A leucine at the very end of the target chain offered a binder two kinds of chemistry at once: a greasy side chain to pack against and an exposed backbone to hydrogen-bond with. Several acidic residues lay nearby. The target was a DUF3347 domain-containing protein from Robiginitalea, possibly a single domain of it.

Target sequence: MKRNPFKRLEKTLMPLAVISLMLSCKGEKEANPSPETTGSGTAKTEVKETARIAFEEDATQQVFASYLKLKDALVAGNPDAAKAAAADMGRVPGFENEIVTAEIEAFLSADGIDGQRASFLKLNEKLEPILRDHISEGAVYKQFCPMAFNDEGGFWFSDKEEIRNPYFGDRMLKCGKVEDKLVAL

The starting design was a helical minibinder of 93 residues: GLSPQAELALQQVEQLAQQLGPENSEQKRRLERAKTNLRPLLEERQRARERGEEPSEETQELIARARRVVKRRAKKHPSVKEINDILIALIDQ

Computed backbone of the complex, before any changes:
């Protein structure tokens, strides 16, 4: 085992950020596990979301709505619902972004939930600048789990502060923290 | 604080935005928020320049984002183009 894919991780394993993020996940997991019943607490989120989220373009608004359905399908571990939401996202009239469209097509070609989750991270990378620059009301929460993808980490976006992890689903539903907040200029 | 030129530009934006009619209420809200969000960024940039320094990378990125957003609004909304152009000129000082 002289050649190890971990060699890149060792070179990029800068101590403070990675360790800090893993402690974050650990703390949330220990603080919040009634693990089998966590999914039943969805009613609490309505009280915490008082502000509307809007974007300057109707097409971006519709893309984000479909994106949230896609995220929720991955949280539920439902590849058929995820595929349907991604298809809806790709059919939004007037959304003309070749890079994001290509990532939606890649997601639609993914094989199973694990392939979908890997493709979802790439979609998030391409979607972030659009959400960040076009939000006109409210806040989008950029959320991050350091343990996703063999501890390389993964982020996603939500309309709520509550952590519901799309990369692990029920296995580690509360793994993550709000890393950034996208707000209107 | 800001330079006298920057303070004047922000005052002009405020005055012109207050003159907008109700058909431009959304654009008025965007102009007021852009002014409010830009002030602390430009103050940090001014303090850094007075020390012969650059502002933080975070502040540089937020200013660049603000410029992209304001430029897009100027292009898309002719009724407030002049006011957004004042914001662009302020950013580019």
């Amino acid at each position: 085992m002289k050649r190890n894919p971990f060699k890149r991780l060792e070179k990029t394993l800068m101590p403070l950020a990675v360790i800090s993020l893993m402690l974050s996940c650990k703390g949330e997991k220990e603080a919040n596990p009634s693990p089998e019943t966590t999914g039943s607490g969805t009613a609490k989120t309505e009280v915490k979301e008082t502000a509307r989220i809007a974007f300057e373009e109707d097409a971006t608004q519709q893309v984000f709505a479909s994106y949230l359905k896609l995220k929720d399908a991955l949280v539920a571990g439902n590849p058929d619902a995820a595929k349907a939401a991604a298809a809806d996202m790709g059919r939004v009239p007037g959304f003309e972004n070749e890079i994001v469209t290509a990532e939606i097509e890649a997601f639609l070609s993914a094989d199973g939930i694990d392939g979908q989750r890997a493709s979802f991270l790439k979609l998030n990378e391409k979607l972030e600048p659009i959400l960040r620059d076009h939000i006109s009301e409210g806040a989008v929460y950029k959320q991050f789990c350091p343990m996703a993808f063999n501890d390389e980490g993964g982020f996603w976006f939500s309309d709520k502060e509550e952590i519901r992890n799309p990369y692990f689903g029920d296995r580690m539903l509360k793994c993550g923290k709000v890393e950034d907040k996208l707000v209107a200029l | 604080g800001l330079s006298p030129q920057a303070e004047l530009a922000l005052q002009q934006v405020e005055q012109l935005a207050q003159q907008l009619g109700p058909e431009n209420s959304e654009q008025k809200r965007r102009l007021e928020r852009a002014k409010t969000n830009l002030r602390p960024l430009l103050e940090e940039r001014q303090r850094a320049r007075e020390r012969g320094e650059e502002p933080s990378e975070e502040t540089q990125e937020l200013i660049a984002r603000a410029r992209r957003v304001v430029k897009r609004r100027a292009k898309k909304h002719p009724s407030v183009k002049e006011i957004n152009d004042i914001l662009i000129a302020l950013i580019d000082q």

Every structure and outcome here was computed by a predictive model, and none was measured at the bench.

The binder's second and third helices faced the target's terminal Leu185, its loop residues Glu56 and Glu57, and its helical stretch from Arg132 to His134. Each mutant was compared with the working design, the best one so far. Mutations always refer to the binder, and the residues they contacted belong to the target.

## Mutant 1: R30M, R65L

In helix 2, Arg30 lay against Glu56. In helix 3, Arg65 formed a salt bridge with Asp133, packed on Arg132 and hydrogen-bonded to the backbones of Arg132 and Val183. Replacing both scored below the starting design. The binder shifted, and Met30 only grazed Ser136 and Leu185. Leu65 rested on Arg132 and Asp133, but leucine has neither charge nor side-chain donors, and the lost polar contacts probably mattered.

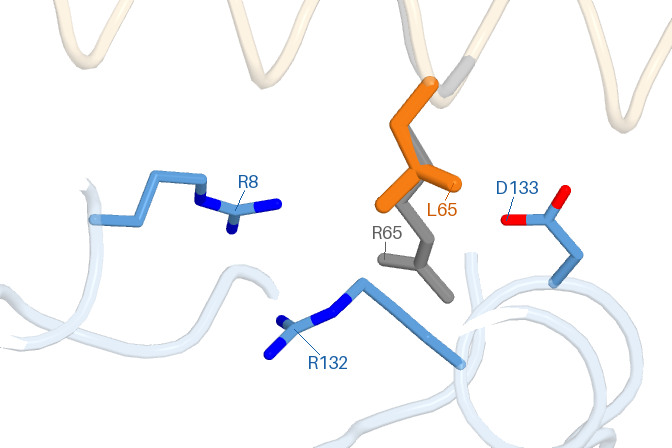
R65L near the target's Arg132 and Asp133, with the old side chain gray, the new one orange and target residues blue. Here and below, any dashes link polar atoms that lie close in one sampled model; the text counts only contacts that most of the models share.

## Mutant 2: R30E, R33K

Arg30 was changed again, now with Arg33, which packed on Ala184 and Leu185 and hydrogen-bonded to the backbones of Ser136 and Leu185. The mutant scored far below the working design, and no reliable binding position emerged. Glutamate may have been repelled by Glu56, while lysine keeps arginine's charge but lacks its broad hydrogen-bonding head.

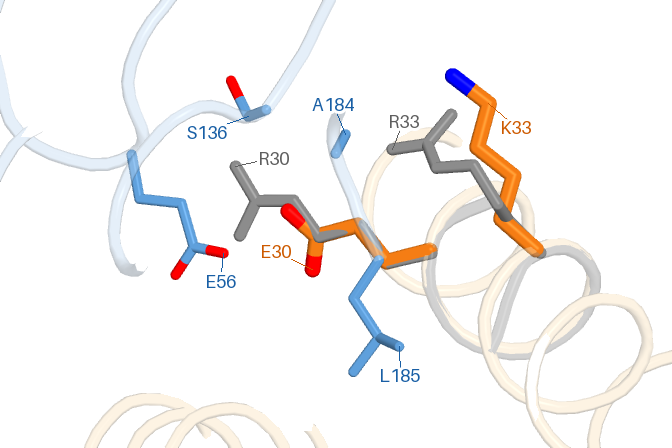
R30E and R33K with the target's Glu56, Ser136, Ala184 and Leu185.

## Mutant 3: R33H, N37T

These mutations replaced Arg33, with its backbone hydrogen bonds, and Asn37, which only brushed Ala184 and Leu185 one turn along. The pair fell far below the working design, leaving the complex uncertain. Histidine may have been too short to reach what arginine had reached.

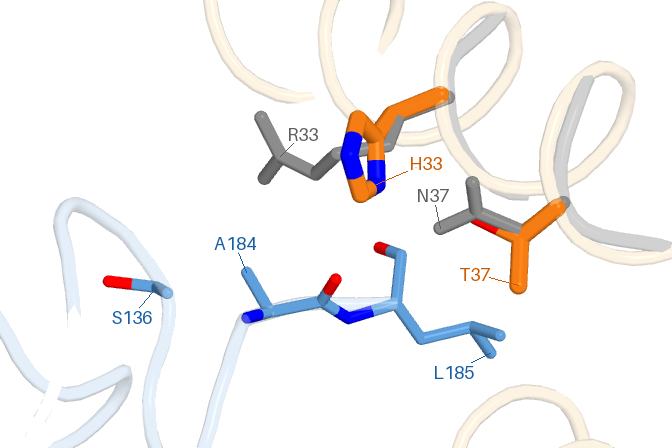
R33H and N37T beside the target's Ser136, Ala184 and Leu185.

## Mutant 4: R33S, N37Y, R72Q

The same two positions facing the target's tail changed along with Arg72. That helix 3 residue formed salt bridges with Glu56 and Glu57, packed on His134 and hydrogen-bonded to the Asp133 backbone. The result scored far below the working design and could not be placed with confidence. Removing positive charge from both helices plausibly suited this acidic surface poorly.

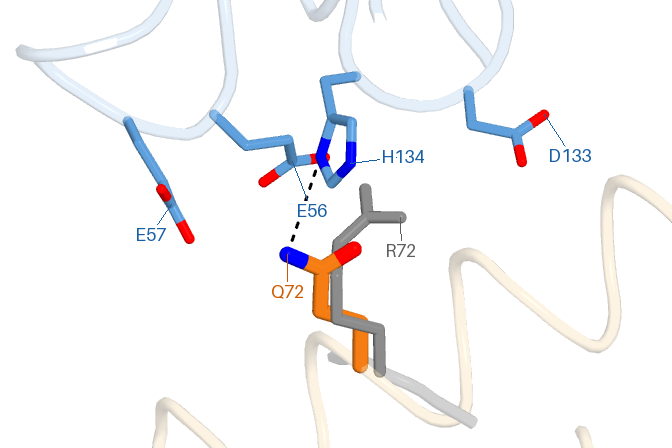
R72Q among the target's Glu56, Glu57, Asp133 and His134.

## Mutant 5: R33Q, R65V, R73Y

Arg33 and Arg65, both bonded to the target's backbone, were replaced together with Arg73, which paired with Glu56 and hydrogen-bonded to the Leu185 backbone. This mutant also scored far below the working design, without a dependable pose. So much polar chemistry went at once that no single mutation could be blamed.

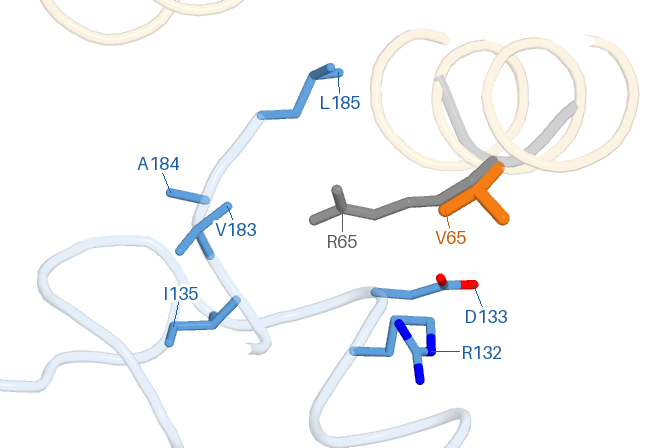
R65V near the target's Arg132, Asp133, Val183 and Leu185.

## Mutant 6: R33K, N37P

Lysine again replaced Arg33 against Ala184 and Leu185, and proline replaced the lightly touching Asn37. The combination landed far below the working design, with its placement unresolved. Proline lacks the backbone NH that a helix uses and may have distorted helix 2, although every mutant lacking Arg33 had so far fared similarly.

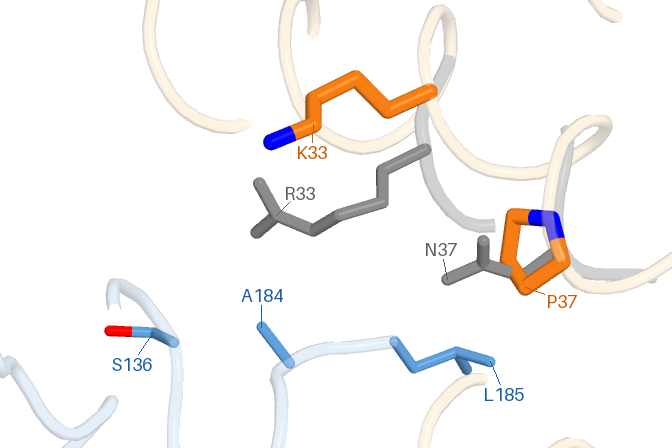
R33K and N37P beside the target's Ser136, Ala184 and Leu185.

## Mutant 7: E26K, R30M, E58K, V69I

The binder's Glu26 and Glu58 had no lasting contact with the target. Arg30 lay against Glu56, and Val69 against Asp133 and Leu185. Together the mutations scored above the working design, and all four were carried forward.

In a shifted pose, Lys26 hydrogen-bonded to the Glu56 backbone, Met30 and Ile69 kept their predecessors' packing partners, and Lys58 remained free. Arg73 lost its hydrogen bond to Leu185. A more positive binder probably suited the acidic site, and isoleucine's extra carbon may have filled space, though neither effect was isolated. The presence of R30M here also cast suspicion on R65L in mutant 1.

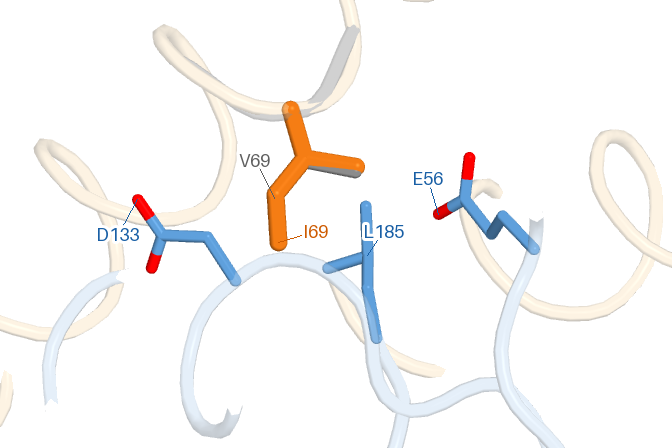
V69I with the target's Glu56, Asp133 and Leu185.

## Mutant 8: E14Q, P40L, I63L

Glu14 in helix 1, Pro40 in helix 2 and Ile63 in helix 3 all lacked steady contact with the target. Their replacement scored above the working design, and this mutant took its place. The new residues made no steady contact either, although the pose moved and Arg33 regained packing on Ala184. The contacts explained little; removing a helical proline may have steadied the fold.

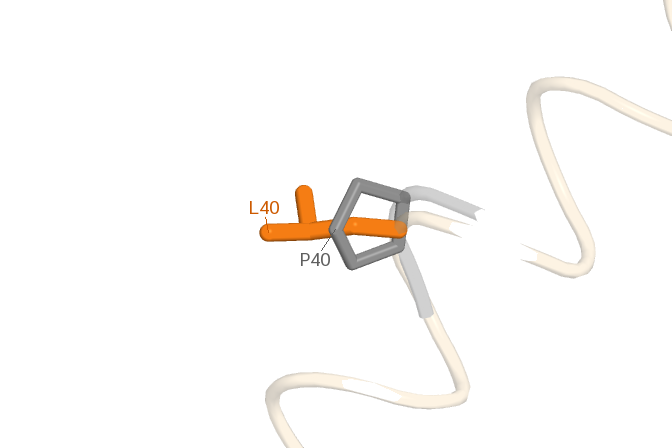
P40L, with no target residue close enough to be drawn.

## Mutant 9: R65W, I69H

Aromatic rings replaced Arg65, the partner of Arg132, Asp133 and Val183, and Ile69, which sat on Asp133 and Leu185. The mutant scored far below the working design.

Trp65 packed on Arg132, Ala184 and Leu185 and kept a hydrogen bond to the Arg132 backbone. His69 hydrogen-bonded to Glu56 and the backbones of Arg132 and Asp133. However, position 65 no longer had its salt bridge, and in the shifted pose Lys26 lost Glu56, Asn37 lost Leu185 and Arg72 lost a hydrogen bond to His134. The rings apparently made local contacts at the expense of the wider fit.

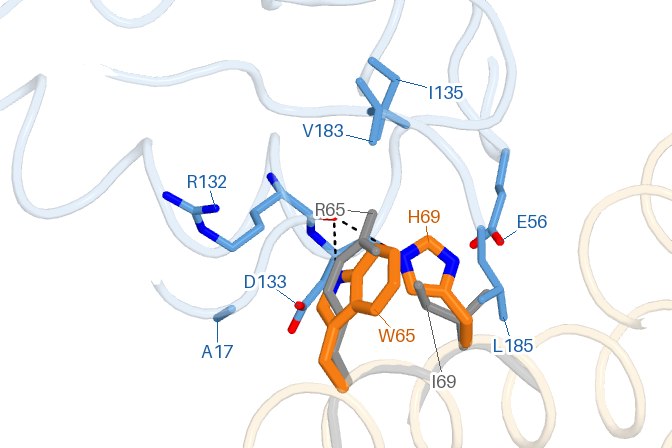
R65W and I69H among the target's Glu56, Arg132, Asp133 and Leu185.

## Mutant 10: R29Y, A66L, R68F

Arg29 had no steady partner, Ala66 sat against Leu185, and Arg68 formed a salt bridge with Asp133. These replacements put the mutant far below the working design. The binder adopted a different pose, with Leu66 still on Leu185, Tyr29 skimming Ser136, and Phe68 skimming Met14 and Asp133. Crowding at position 66 or the lost salt bridge could have displaced it.

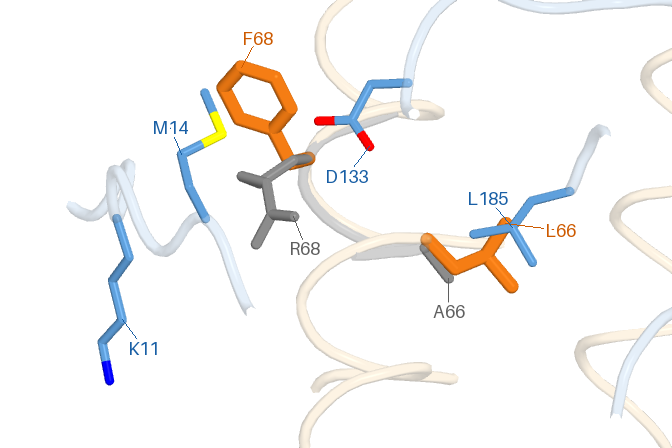
A66L and R68F with the target's Met14, Asp133 and Leu185.

## Mutant 11: R33A, E61Y, R73N

At this stage Arg33 packed on Ala184 and Leu185, Glu61 had no regular contact, and Arg73 lay against Glu56 in a salt bridge. The mutant scored far below the working design and had no trustworthy pose. Short, neutral side chains probably could not replace the arginines' reach and charge.

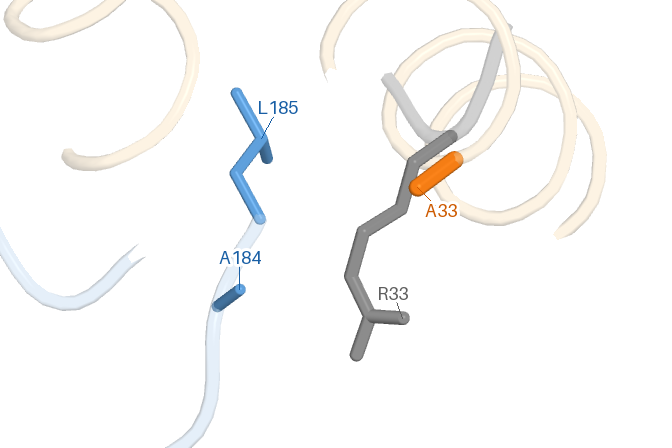
R33A beside the target's Ala184 and Leu185.

## Mutant 12: R68A, R72K

Arg68 paired with Asp133, while Arg72 paired with Glu56 and hydrogen-bonded to His134 and the Asp133 backbone. Changing both dropped the mutant far below the working design, and the binding position became uncertain. Keeping a positive charge at 72 was not enough in this combination. Either Arg68 mattered, or lysine could not serve several partners as arginine's flat guanidinium group can, or both.

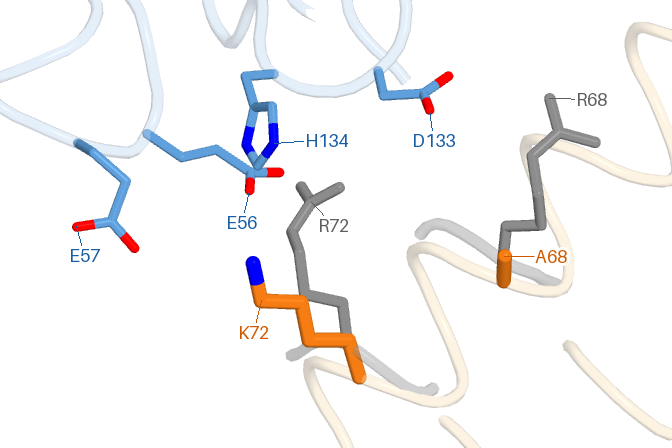
R68A and R72K with the target's Glu56, Glu57, Asp133 and His134.

## Mutant 13: N37Y, Q60E, K76I

Asn37 rested on Leu185, Gln60 had no steady contact, and Lys76 formed a salt bridge with Glu57. The mutant came out far below the working design. Tyr37 still met Leu185 and Glu60 stayed free, while Ile76 could only pack on Glu57. As the pose shifted, Lys26 lost its hydrogen bond and Arg33 its packing. The missing salt bridge, added negative charge and bulk at 37 were all plausible causes.

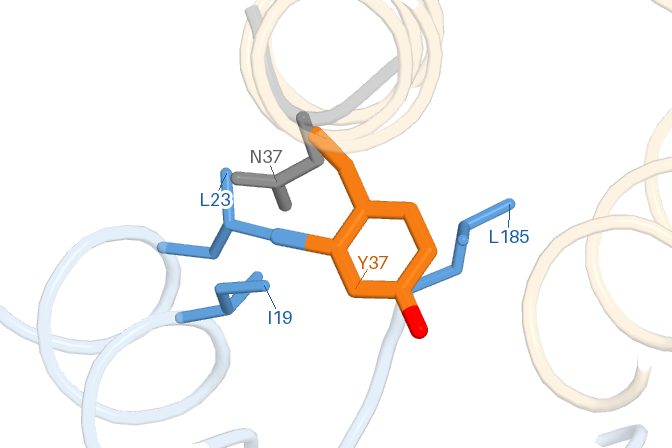
N37Y near the target's Ile19, Leu23 and Leu185.

## Mutant 14: E61Y, R65L

Glu61 had no steady partner, whereas Arg65 still linked Arg132, Asp133 and Val183. This pair scored far below the working design, with no convincing placement. The loss of Arg65's polar contacts was the likelier cause, as in mutant 1, but Tyr61 had also appeared in mutant 11 and could not be cleared.

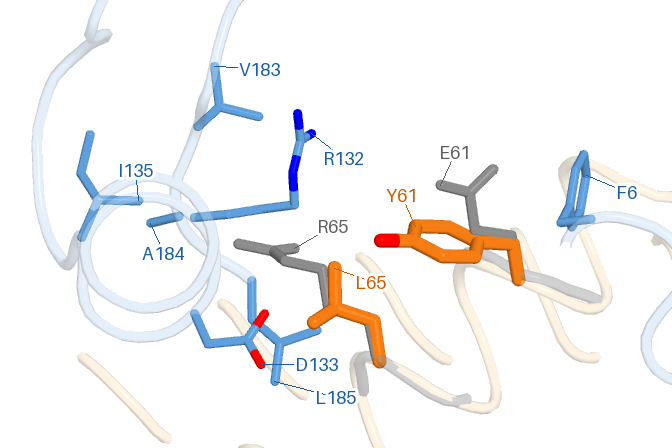
E61Y and R65L near the target's Arg132, Asp133, Val183 and Leu185.

## Mutant 15: A34V, V70Y

Ala34 in helix 2 packed on Leu185, and Val70 in helix 3 only just reached it. Enlarging both scored above the working design, and both mutations were kept.

Val34 and Tyr70 each packed on Leu185. The binder shifted, so that Lys26 formed a salt bridge with the target's Asp58, Arg29 formed one with Glu137, and Met30 reached Ser136. Arg33 and Asn37 gave up their packing on the target's tail. A fuller hydrophobic pocket for the leucine, together with the new charge pairs, probably outweighed those losses.

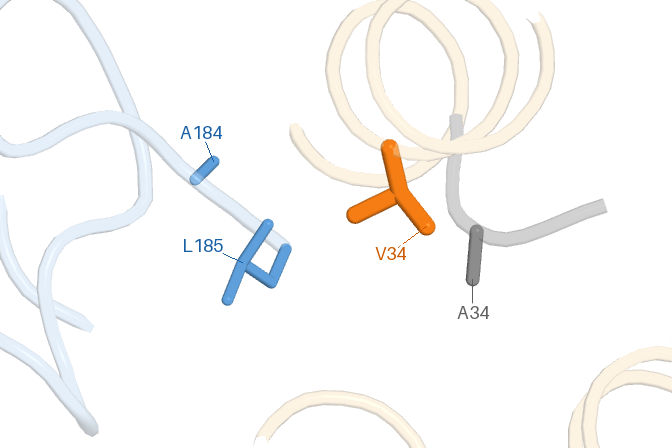
A34V beside the target's Ala184 and Leu185.

## Mutant 16: K58R, L62V, R65P, A66L

The binder's Lys58 now paired with Asp180, Leu62 grazed Leu185, and Ala66 packed on it. Arg65 bridged to Asp133 and lay against Leu185 and the like-charged Arg132. The four mutations scored far below the working design and yielded no reliable complex. Proline removed a salt bridge and may have bent helix 3, while Leu66 may have crowded the pocket.

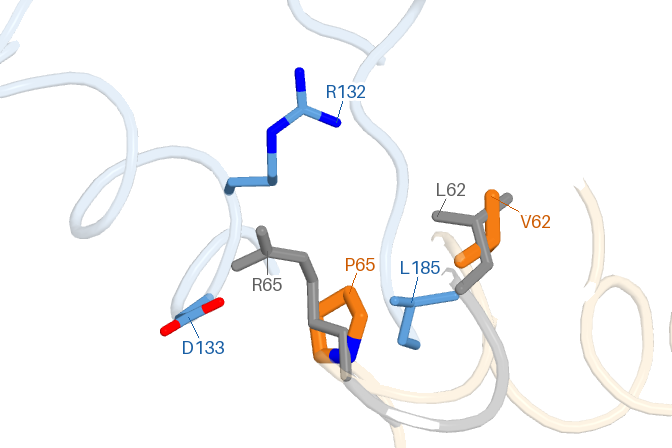
L62V and R65P with the target's Arg132, Asp133 and Leu185.

## Mutant 17: N37M, R65A, Y70I, R72L

Asn37 hydrogen-bonded to the Ala184 backbone, Arg65 paired with Asp133, Tyr70 packed on Leu185, and Arg72 linked Glu56, Asp133 and His134. Their replacement scored far below the working design, leaving the pose in doubt. None of the new side chains could form those hydrogen bonds or salt bridges, which likely explained much of the drop.

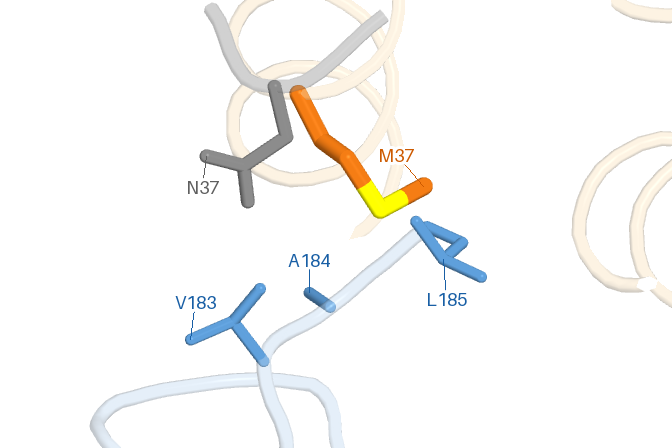
N37M near the target's Val183, Ala184 and Leu185.

## What the predictions favored

The best design was mutant 15, carrying E14Q, E26K, R30M, A34V, P40L, E58K, I63L, V69I and V70Y. It scored far above the start, and its predicted interface was confident.

Final sequence: GLSPQAELALQQVQQLAQQLGPENSKQKRMLERVKTNLRLLLEERQRARERGEEPSEKTQELLARARRIYKRRAKKHPSVKEINDILIALIDQ

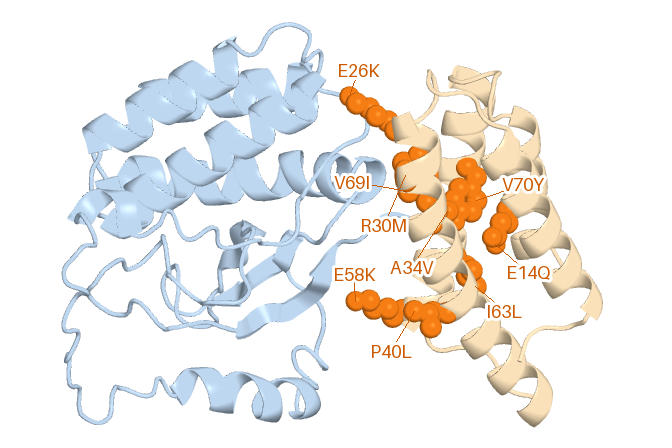
The whole final complex, with the target pale blue, the binder pale orange and side chains that differ from the start as orange spheres.

The predictions favored a hydrophobic pocket for the target's Leu185, built from the binder's Val34, Ala66, Ile69 and Tyr70. Nearby, Met30 packed on Glu56 and Ser136, and Asn37 and Arg73 hydrogen-bonded to the backbone of the target's tail.

Around that pocket they favored long, positive side chains. The binder's Arg65 met Asp133, Arg72 and Arg73 met Glu56, and Lys76 met Glu57. Farther out, its Lys26, Arg29 and Lys58 paired with the target's Asp58, Glu137 and Asp180, respectively.

Every mutant that replaced Arg33, Arg65, Arg68, Arg72, Arg73 or Lys76 scored below its working design, although Arg33 and Arg68 were not among the final contacts. The predictions also disfavored combinations with proline in the contacting helices, leucine at 66 or histidine at 69. Since no mutation was tested alone, these remained inferences, but they pointed one way: enclose the terminal leucine snugly, and avoid trading the surrounding positive charges for hydrophobic bulk.